Engineer: An asparagine sits in a loop between helices of our target, ABC-three component system middle component 6 from Acinetobacter, and an antibody Fv gathers around it.

The target sequence is MLILTERNPDNSLYYLGSRVITFFYENNQEFYITELYSLISQEINLPFHRFILTLDWLFMLGIISDSHSGKVSLCI

The starting Fv is VH: EVQLVESGGGLVQPKGSLKLSCAASGFTFSNHAMNWVRQAPGKGLEWVARIMYEIDNYVTYYADSVKDRFTISRDDSQSMLYLQMNNLKTEDTAMYYCVRSSVSYWGQGTSVTVSS VL: DIQMTQSPASLSASVGETVTITCRASGNIFIELAWFQQKQGKSPQLLVYNAGFLGDGVPSRFSGSGSGTQYSLKINSLQPEDFGSYYCQHDGDDSLTFGGGTKLEIK

Predicted complex (target, then binder):
């Protein structure tokens, strides 16, 4: 198969990551993962599997972190 | 608020052509895949076509019933979605809706009647 | 790919009753499911997105729930304006998939 039916992962993660970061700056709060997903879905077309990959990438970069309450937030 | 306004519907003969338009506002159009969905009189909802957005290279998808006859396109600079319908058949008679993907909002629809 | 089986196909209930409409997916859809109301002669209107989140301006008597392959729309204390058709929708990678619809008639 020479034509991809799936989205390009590298472009997706970079762009979607920037949108997630911007969302956190604009809201400055913690979210549960499903809560965050539902809010970001209002702003950008985002399949759930891509959202999870995007969060994993941001966790690996140290841009977001989890809290003891099971929420995610922007690292200061 | 999200608004989608369809236009371009009408009465057309079999084998004719129509081009539908959808004007979008109230959201960042370029961040969403867009769809056309139709509803024949007294029937349920039928997905027709989808066009992705920039990060997916604007890949398009079509229902088998319209493949090779319909072409979906978009203009992100004008926040416009289009559906070029060629070689129309009587079974294409329906209300056509512009539908945003992800959190789906619907336009009011534009009516297409294919009749001899 | 994903098929949506919606039930019941039709439903009659009295004002003030509580009704539940269900939608079953042929595979896991990870809460990517919406519910719409369509009144006679009108376009579909969003009720619920991502399984359980109400659309803007939707009365709280509507609620959605579910995960995996099983999803429900619940309407508490039915009102006369709730008459119409209801559809579930999955927003997949390639396309939108719809349930067959539920026609709700108010007695």
């Amino acid at each position: 198969m020479l034509i991809l039916t799936e989205r390009n992962p590298d472009n997706s993660l970079y762009y979607l990551g920037s949108r997630v970061i911007t969302f956190f700056y604009e809201n400055n709060q913690e979210f549960y993962i499903t809560e965050l997903y539902s809010l970001i879905s209002q702003e950008i077309n985002l399949p759930f599997h891509r959202f999870i990959l995007t969060l994993d990438w941001l966790f690996m970069l140290g841009i977001i972190s989890d809290s003891h309450s099971g929420k995610v937030s922007l690292c200061i | 608020e999200v608004q989608l306004v369809e236009s371009g519907g009408g009465l057309v003969q079999p084998k004719g052509s129509l081009k539908l338009s959808c004007a979008a506002s109230g959201f960042t159009f370029s961040n969403h895949a867009m769809n056309w969905v139709r509803q024949a009189p007294g029937k349920g909802l039928e997905w027709v076509a989808r066009i992705m957005y920039e990060i997916d290279n604007y890949v398009t998808y079509y229902a088998d019933s319209v493949k090779d006859r319909f072409t979906i396109s978009r203009d992100d600079s004008q926040s416009m979605l289009y559906l070029q319908m060629n070689n129309l058949k009587t079974e294409d008679t329906a209300m056509y809706y512009c539908v945003r993907s992800s959190v789906s909002y619907w336009g009011q629809g534009t009516s297409v009647t294919v009749s001899s | 790919d994903i098929q949506m089986t919606q039930s019941p196909a039709s439903l009659s209930a009295s004002v003030g009753e509580t009704v539940t409409i269900t939608c079953r997916a042929s595979g896991n859809i990870f809460i990517e499911l919406a519910w719409f109301q369509q009144k006679q002669g009108k376009s579909p209107q969003l009720l619920v997105y991502n399984a359980g989140f109400l659309g803007d301006g939707v009365p709280s008597r509507f609620s959605g729930s579910g995960s995996g392959t099983q999803y429900s729309l619940k309407i508490n204390s039915l009102q006369p304006e709730d008459f119409g058709s209801y559809y579930c929708q999955h927003d997949g990678d390639d396309s939108l998939t719809f349930g067959g619809g539920t026609k709700l008639e108010i007695k």

What holds them together?

Analyst: All structures and binding outcomes here are computed predictions, not measurements. Numbering is sequential along each chain, and residues without a VH or VL label are the target's. The asparagine is N45, contacted by all three VH CDRs. VH also reaches Y15, L16 and R50, while VL covers Y37, S38, Q42 and F48. The starting design is our first incumbent, the best so far.

Engineer: How is binding affected by VH H32F+Y53D?

Analyst: Hardly at all, by prediction. VH F32 packs against Q42, E43 and I44 but lacks histidine's hydrogen bond to the E43 backbone. VH D53 gives up tyrosine's packing and its bond to the N45 backbone. The contacts don't explain why these losses cost so little.

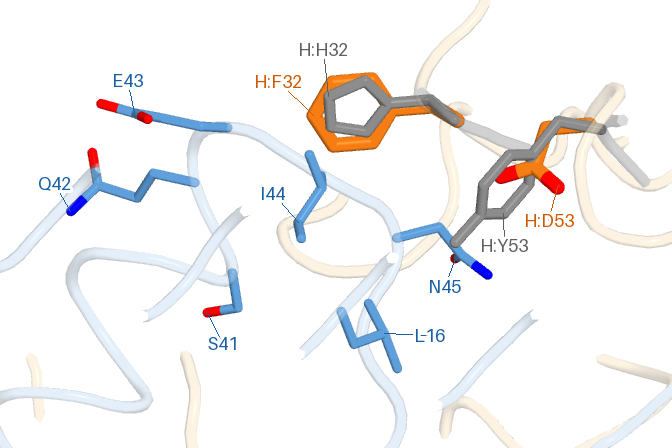
VH H32F+Y53D near target Q42, E43, I44 and N45, with old side chains gray, new ones orange and target residues blue. Here and below, any dashes link polar atoms that lie close in one sampled model; the discussion ignores those that don't recur across predictions.

Engineer: In what direction, if any, does VH S101M + VL F53V move binding?

Analyst: Downward, in the model. VH S101 grazes N45 and VL F53 rests on S38, but the mutant has no reliable pose. Methionine may crowd the loop, or valine may cover too little helix.

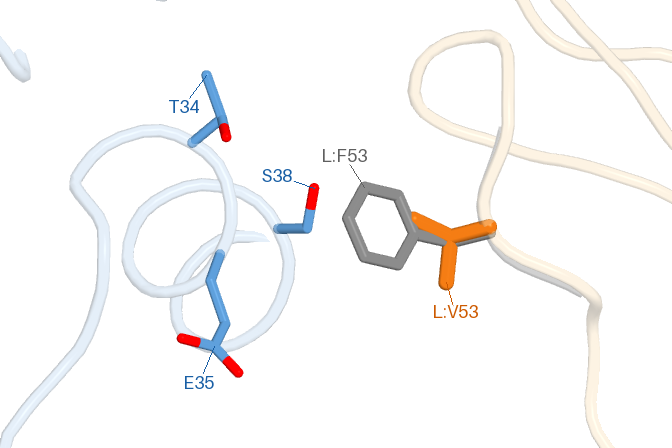
VL F53V laid onto the earlier pose, beside target T34, E35 and S38.

Engineer: Can VH S102G + VL F53L out-bind the incumbent?

Analyst: No, a tie is predicted. The smaller side chains slacken against N45 and S38 respectively, while VL E32 gains hydrogen bonds to H49, perhaps compensating.

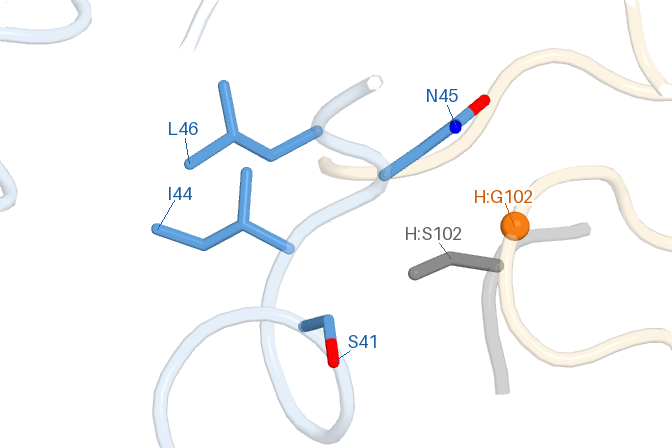
VH S102G near target S41, I44, N45 and L46.

Engineer: Does VH D56T + VL E32R impair binding?

Analyst: Yes, predicted binding suffers, and the pose becomes uncertain. In the incumbent, VH D56 forms salt bridges with R7 and R50, and VL E32 bonds to Y37 and the F48 backbone. Removing both acids and adding a positive charge plausibly suits this arginine-bearing surface poorly.

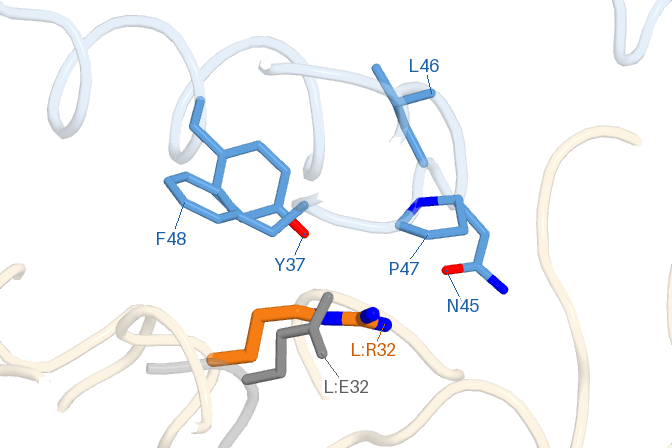
VL E32R near target Y37, P47 and F48.

Engineer: What's the likely effect of VH N31D + VL F53W?

Analyst: A predicted gain in binding, making this the incumbent. VH D31, in CDR-H1, keeps asparagine's contacts with Y15, I44 and N45, and its charge adds a salt bridge to R19. VL W53, in CDR-L2, extends the packing from S38 to E35 and hydrogen-bonds to S38. Either or both could be responsible.

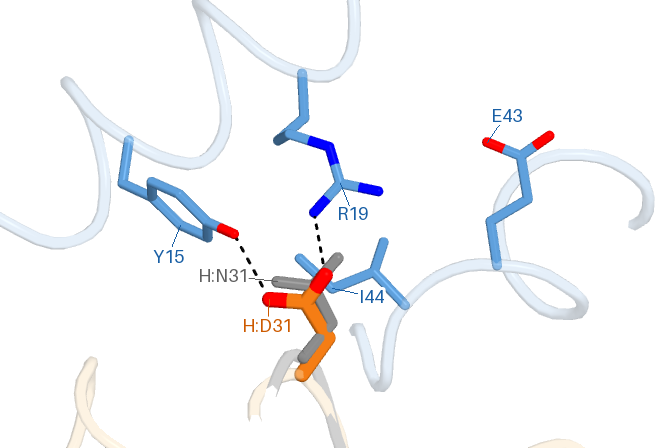
VH N31D near target Y15, R19 and I44.

Engineer: Does VH D31N+V103I leave affinity intact?

Analyst: No, predicted affinity drops, with no dependable pose. The reversion removes the charge that pairs with R19, and isoleucine may be too large where VH V103 meets S41 and Q42.

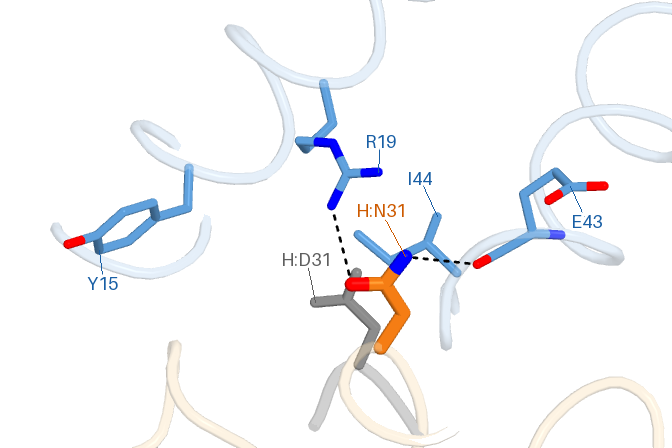
VH D31N near target Y15, R19 and I44.

Engineer: How does VH S101N + VL E32Y affect binding?

Analyst: Very negatively, the prediction says. No pose is trustworthy, so I can only infer a cause: a bulky ring may disrupt the bonds VL E32 makes around Y37 and F48, and the substitution beside N45 may contribute.

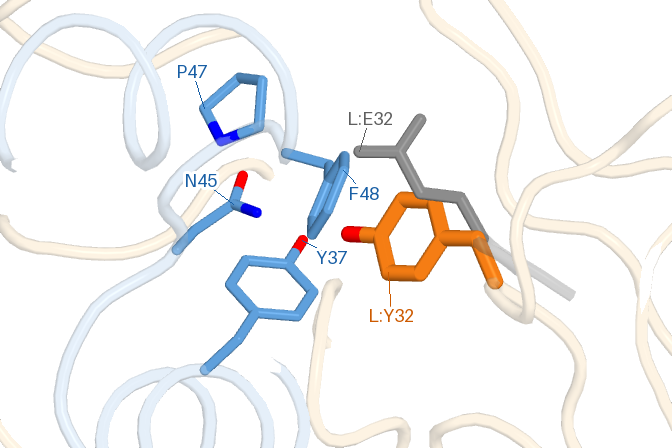
VL E32Y near target Y37, P47 and F48.

Engineer: Which way would VH D56Y+S101D move binding?

Analyst: Sharply downward, as computed, without a settled pose. Tyrosine cannot replace the salt bridge from VH D56 to R50, and aspartate puts a charge beside neutral N45. Both mutants lacking VH D56 fare poorly, though neither isolates it.

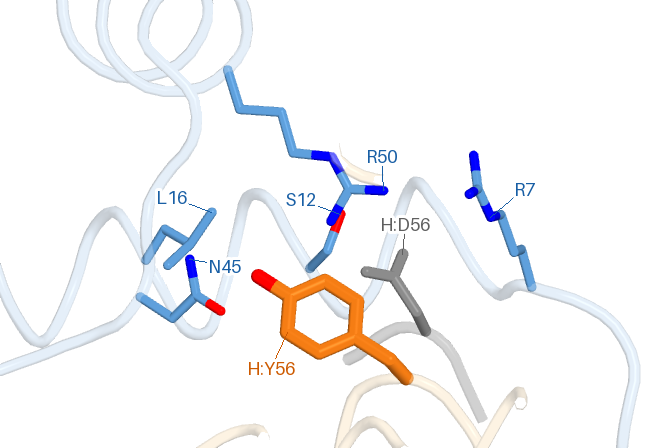
VH D56Y laid onto the earlier pose, near target R7, L16 and R50.

Engineer: Can VH D31N+Y53D beat the incumbent?

Analyst: No, it is predicted to fall far short, and its placement is unresolved. It removes the charge facing R19 and the tyrosine holding I44 and N45. VH Y53D appeared in an earlier tie, so its cost may depend on its companions.

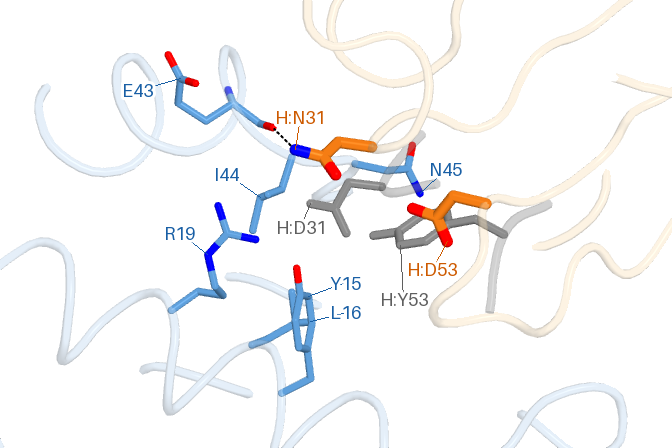
VH D31N+Y53D near target Y15, R19, I44 and N45.

Engineer: Does VH H32F+A33N weaken binding?

Analyst: No, predicted binding improves greatly, and this becomes the incumbent. VH F32 trades histidine's hydrogen bond for packing along E43, I44 and N45. VH N33 retains alanine's backbone bond to N45 and now packs against it too. A closer fit around the loop may explain the pair's gain.

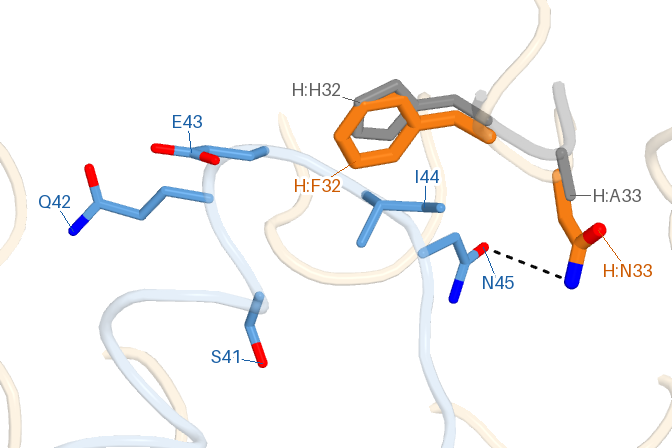
VH H32F+A33N near target E43, I44 and N45.

Engineer: What should we expect from VH F32W+S102L + VL N50S+W53S?

Analyst: No real change in predicted binding. VH W32 additionally reaches Q42, and VH L102 packs along N45, L46 and P47. The VL serines give up packing on E35, Y37 and S38, plus hydrogen bonds to S38. Gains on the loop may offset losses on the helix.

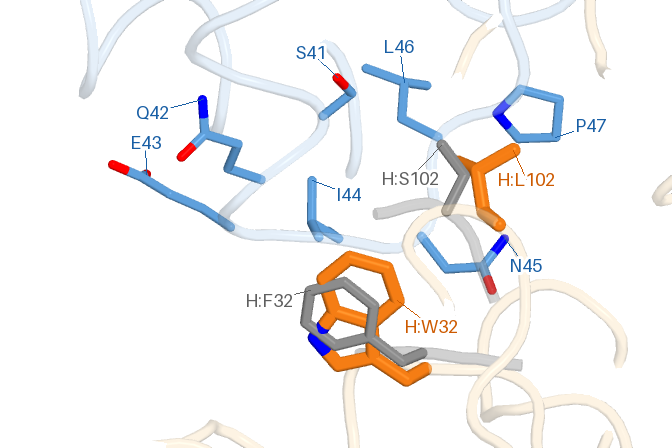
VH F32W+S102L near target Q42, I44, N45, L46 and P47.

Engineer: Is affinity preserved with VH I55W+S101P?

Analyst: No, modelled affinity falls steeply. VH I55 lies against S12, Y15 and L16, whereas tryptophan meets only Y15. Proline merely brushes N45, as serine does, and VH N33 and VH Y53 lose their hydrogen bonds to that residue. This suggests a disturbed hold on the loop.

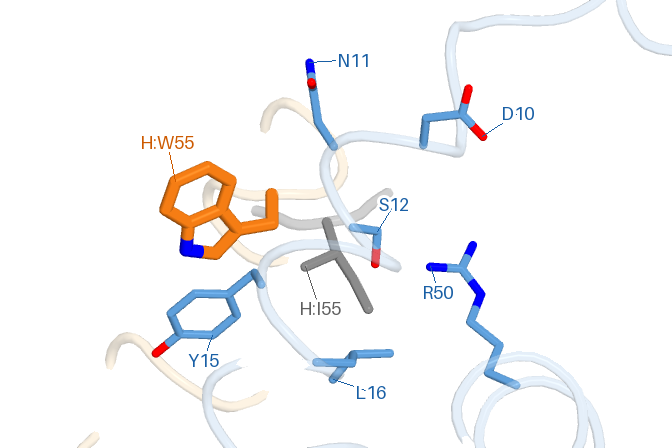
VH I55W near target S12, Y15 and L16.

Engineer: How does binding respond to VH E54I+R100S?

Analyst: Very poorly, by prediction. VH I54 gains packing on Y15 where glutamate has no steady contact, and VH S100 loses arginine's faint touch on Q42. VL Y49 also lets go of S38 and Q42, and VL N50 loses its packing on Y37. The replaced residues may support the interface indirectly.

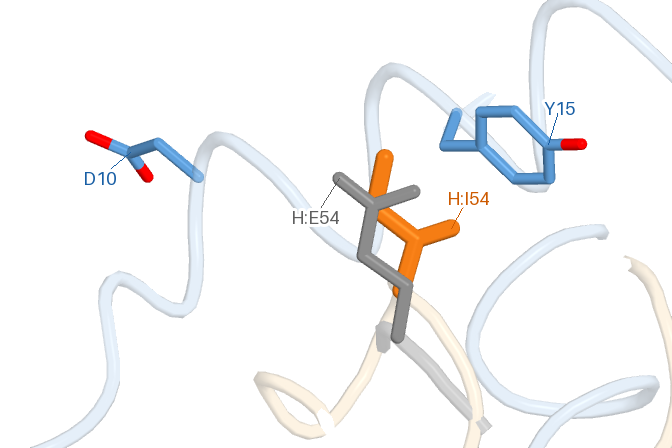
VH E54I near target D10 and Y15.

Engineer: Where does VH I55N+S102N take binding?

Analyst: Far downward in the prediction, with no credible pose. Polar asparagine probably suits the patch at Y15 and L16 less well than isoleucine. VH S102 only skims S41 and N45, and its replacement's share is unclear.

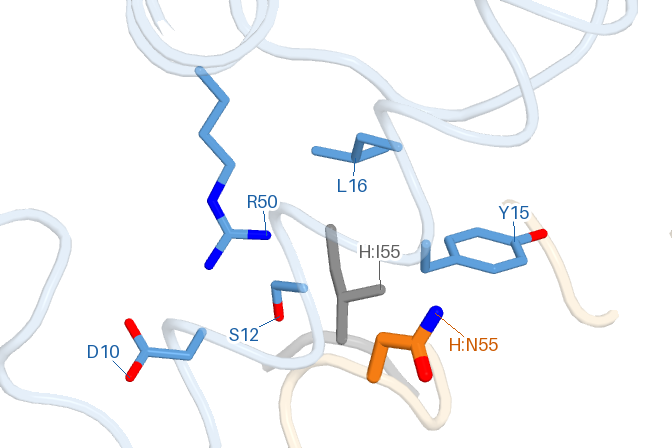
VH I55N near target S12, Y15 and L16.

Engineer: Could VH S102P + VL F30Y outdo the incumbent?

Analyst: No, its computed binding is much weaker. Proline packs on N45, and tyrosine keeps phenylalanine's contact with F48. However, VH D31 loses I44 and its backbone bond to N45, and VH F32 also parts from N45. Proline's rigid backbone may shift the fit.

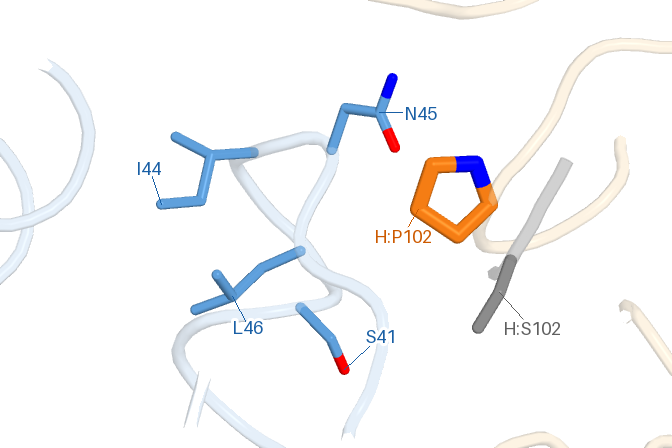
VH S102P near target S41, I44 and N45.

Engineer: Is binding impaired by VH D31E+N33I?

Analyst: Yes, severely, according to the model. Yet glutamate keeps the R19 salt bridge and the bonds to Y15 and N45, while isoleucine contacts N45 much as asparagine does. VH Y53 loses its packing on I44, but the contacts don't account for so large a drop.

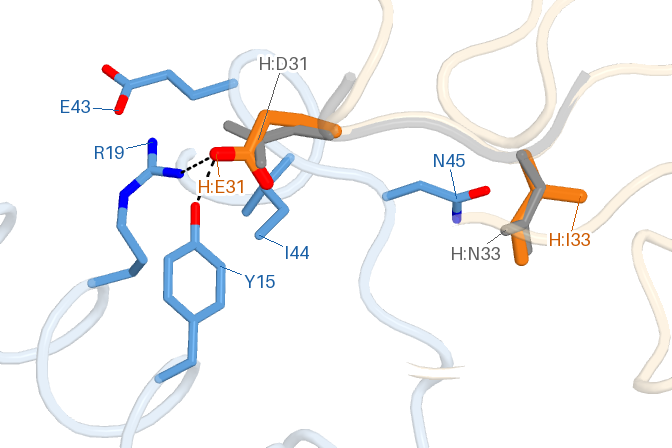
VH D31E+N33I near target Y15, R19, I44 and N45.

Engineer: What is the likely result of VH N33R+I55W+S101P + VL F30I?

Analyst: Predicted binding improves, so this becomes the incumbent. VH R33 hydrogen-bonds to N45 and reaches P47. VH W55 covers S12 and Y15, though not L16, and VL I30 keeps the F48 contact. In CDR-H3, VH P101 packs on N45, while the backbones of VH S102 and VH V103 bond to N45 and S41 respectively. VH Y53 sheds its loop packing, and VL E32 its bond to Y37.

VH I55W+S101P fares very poorly alone in the same background, so VH N33R, VL F30I or both change what that pair does.

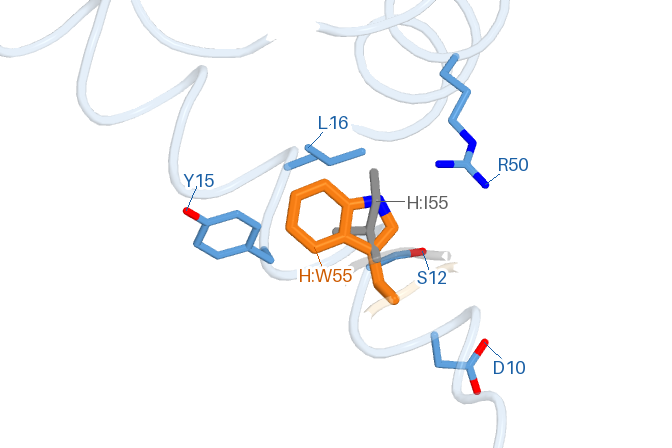
VH I55W near target S12, Y15 and L16.

Engineer: Does affinity hold with VH F32Y + VL Y49G?

Analyst: No, expected affinity drops heavily. VH Y32 keeps its packing and adds hydrogen bonds to the Q42 and E43 backbones. But glycine erases the bonds that framework residue VL Y49 makes to S38 and Q42, and the CDR-H3 backbone bonds to S41 and N45 vanish. Losing that helix support probably outweighs the new hydroxyl.

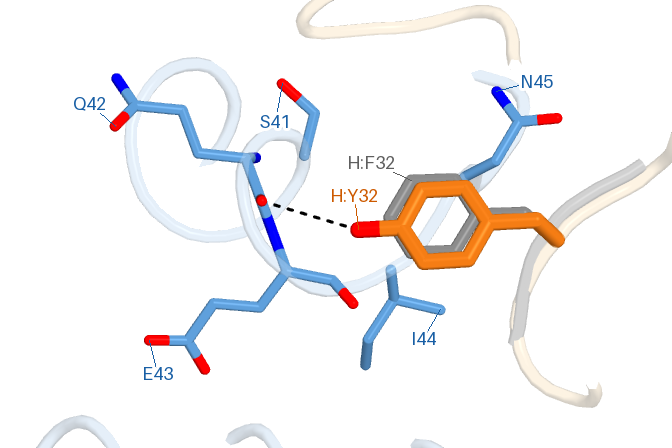
VH F32Y near target Q42, E43, I44 and N45.

Engineer: Which design comes out best overall?

Analyst: The incumbent, carrying VH N31D+H32F+A33R+I55W+S101P + VL F30I+F53W. Its predicted binding far exceeds the start's, and its modelled interface is confident.

Its sequence is VH: EVQLVESGGGLVQPKGSLKLSCAASGFTFSDFRMNWVRQAPGKGLEWVARIMYEWDNYVTYYADSVKDRFTISRDDSQSMLYLQMNNLKTEDTAMYYCVRPSVSYWGQGTSVTVSS VL: DIQMTQSPASLSASVGETVTITCRASGNIIIELAWFQQKQGKSPQLLVYNAGWLGDGVPSRFSGSGSGTQYSLKINSLQPEDFGSYYCQHDGDDSLTFGGGTKLEIK

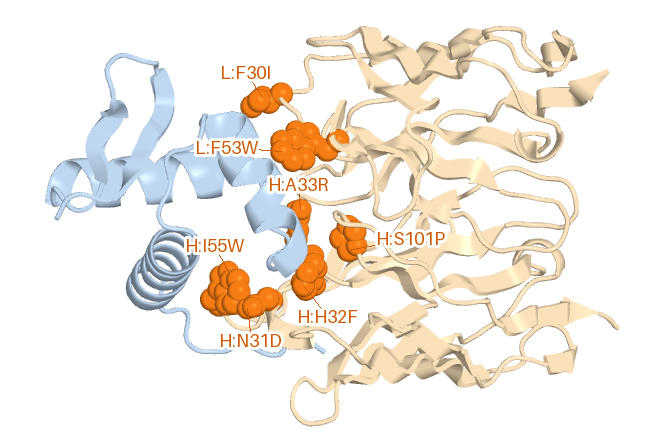
The whole final complex, with the target pale blue, the binder pale orange and side chains that differ from the start as orange spheres.

Engineer: So what does this target want from a binder?

Analyst: The predictions favor enclosing N45 with hydrogen bonds and close packing: an aromatic at VH 32, arginine at VH 33 together with proline at VH 101, and bonds from VH Y53 and the backbones of VH D31 and VH S102. They favor aspartates at VH 31 and 56, facing R19 and R50, and a hydrophobic side chain at VH 55 against Y15, with tryptophan succeeding only in combination.

On the other side, they favor VL Y49 and VL W53 packing and bonding around S38, with a hydrophobic VL 30 and an acidic VL 32 beside F48.

Since mutations come in groups, the warnings are tentative. The predictions argue against removing those acids, making VH 55 polar, putting proline at VH 102, or stripping VL Y49 or VH R100. Above all, they disfavor adding a local contact at the expense of the hold on N45 and its neighboring helix.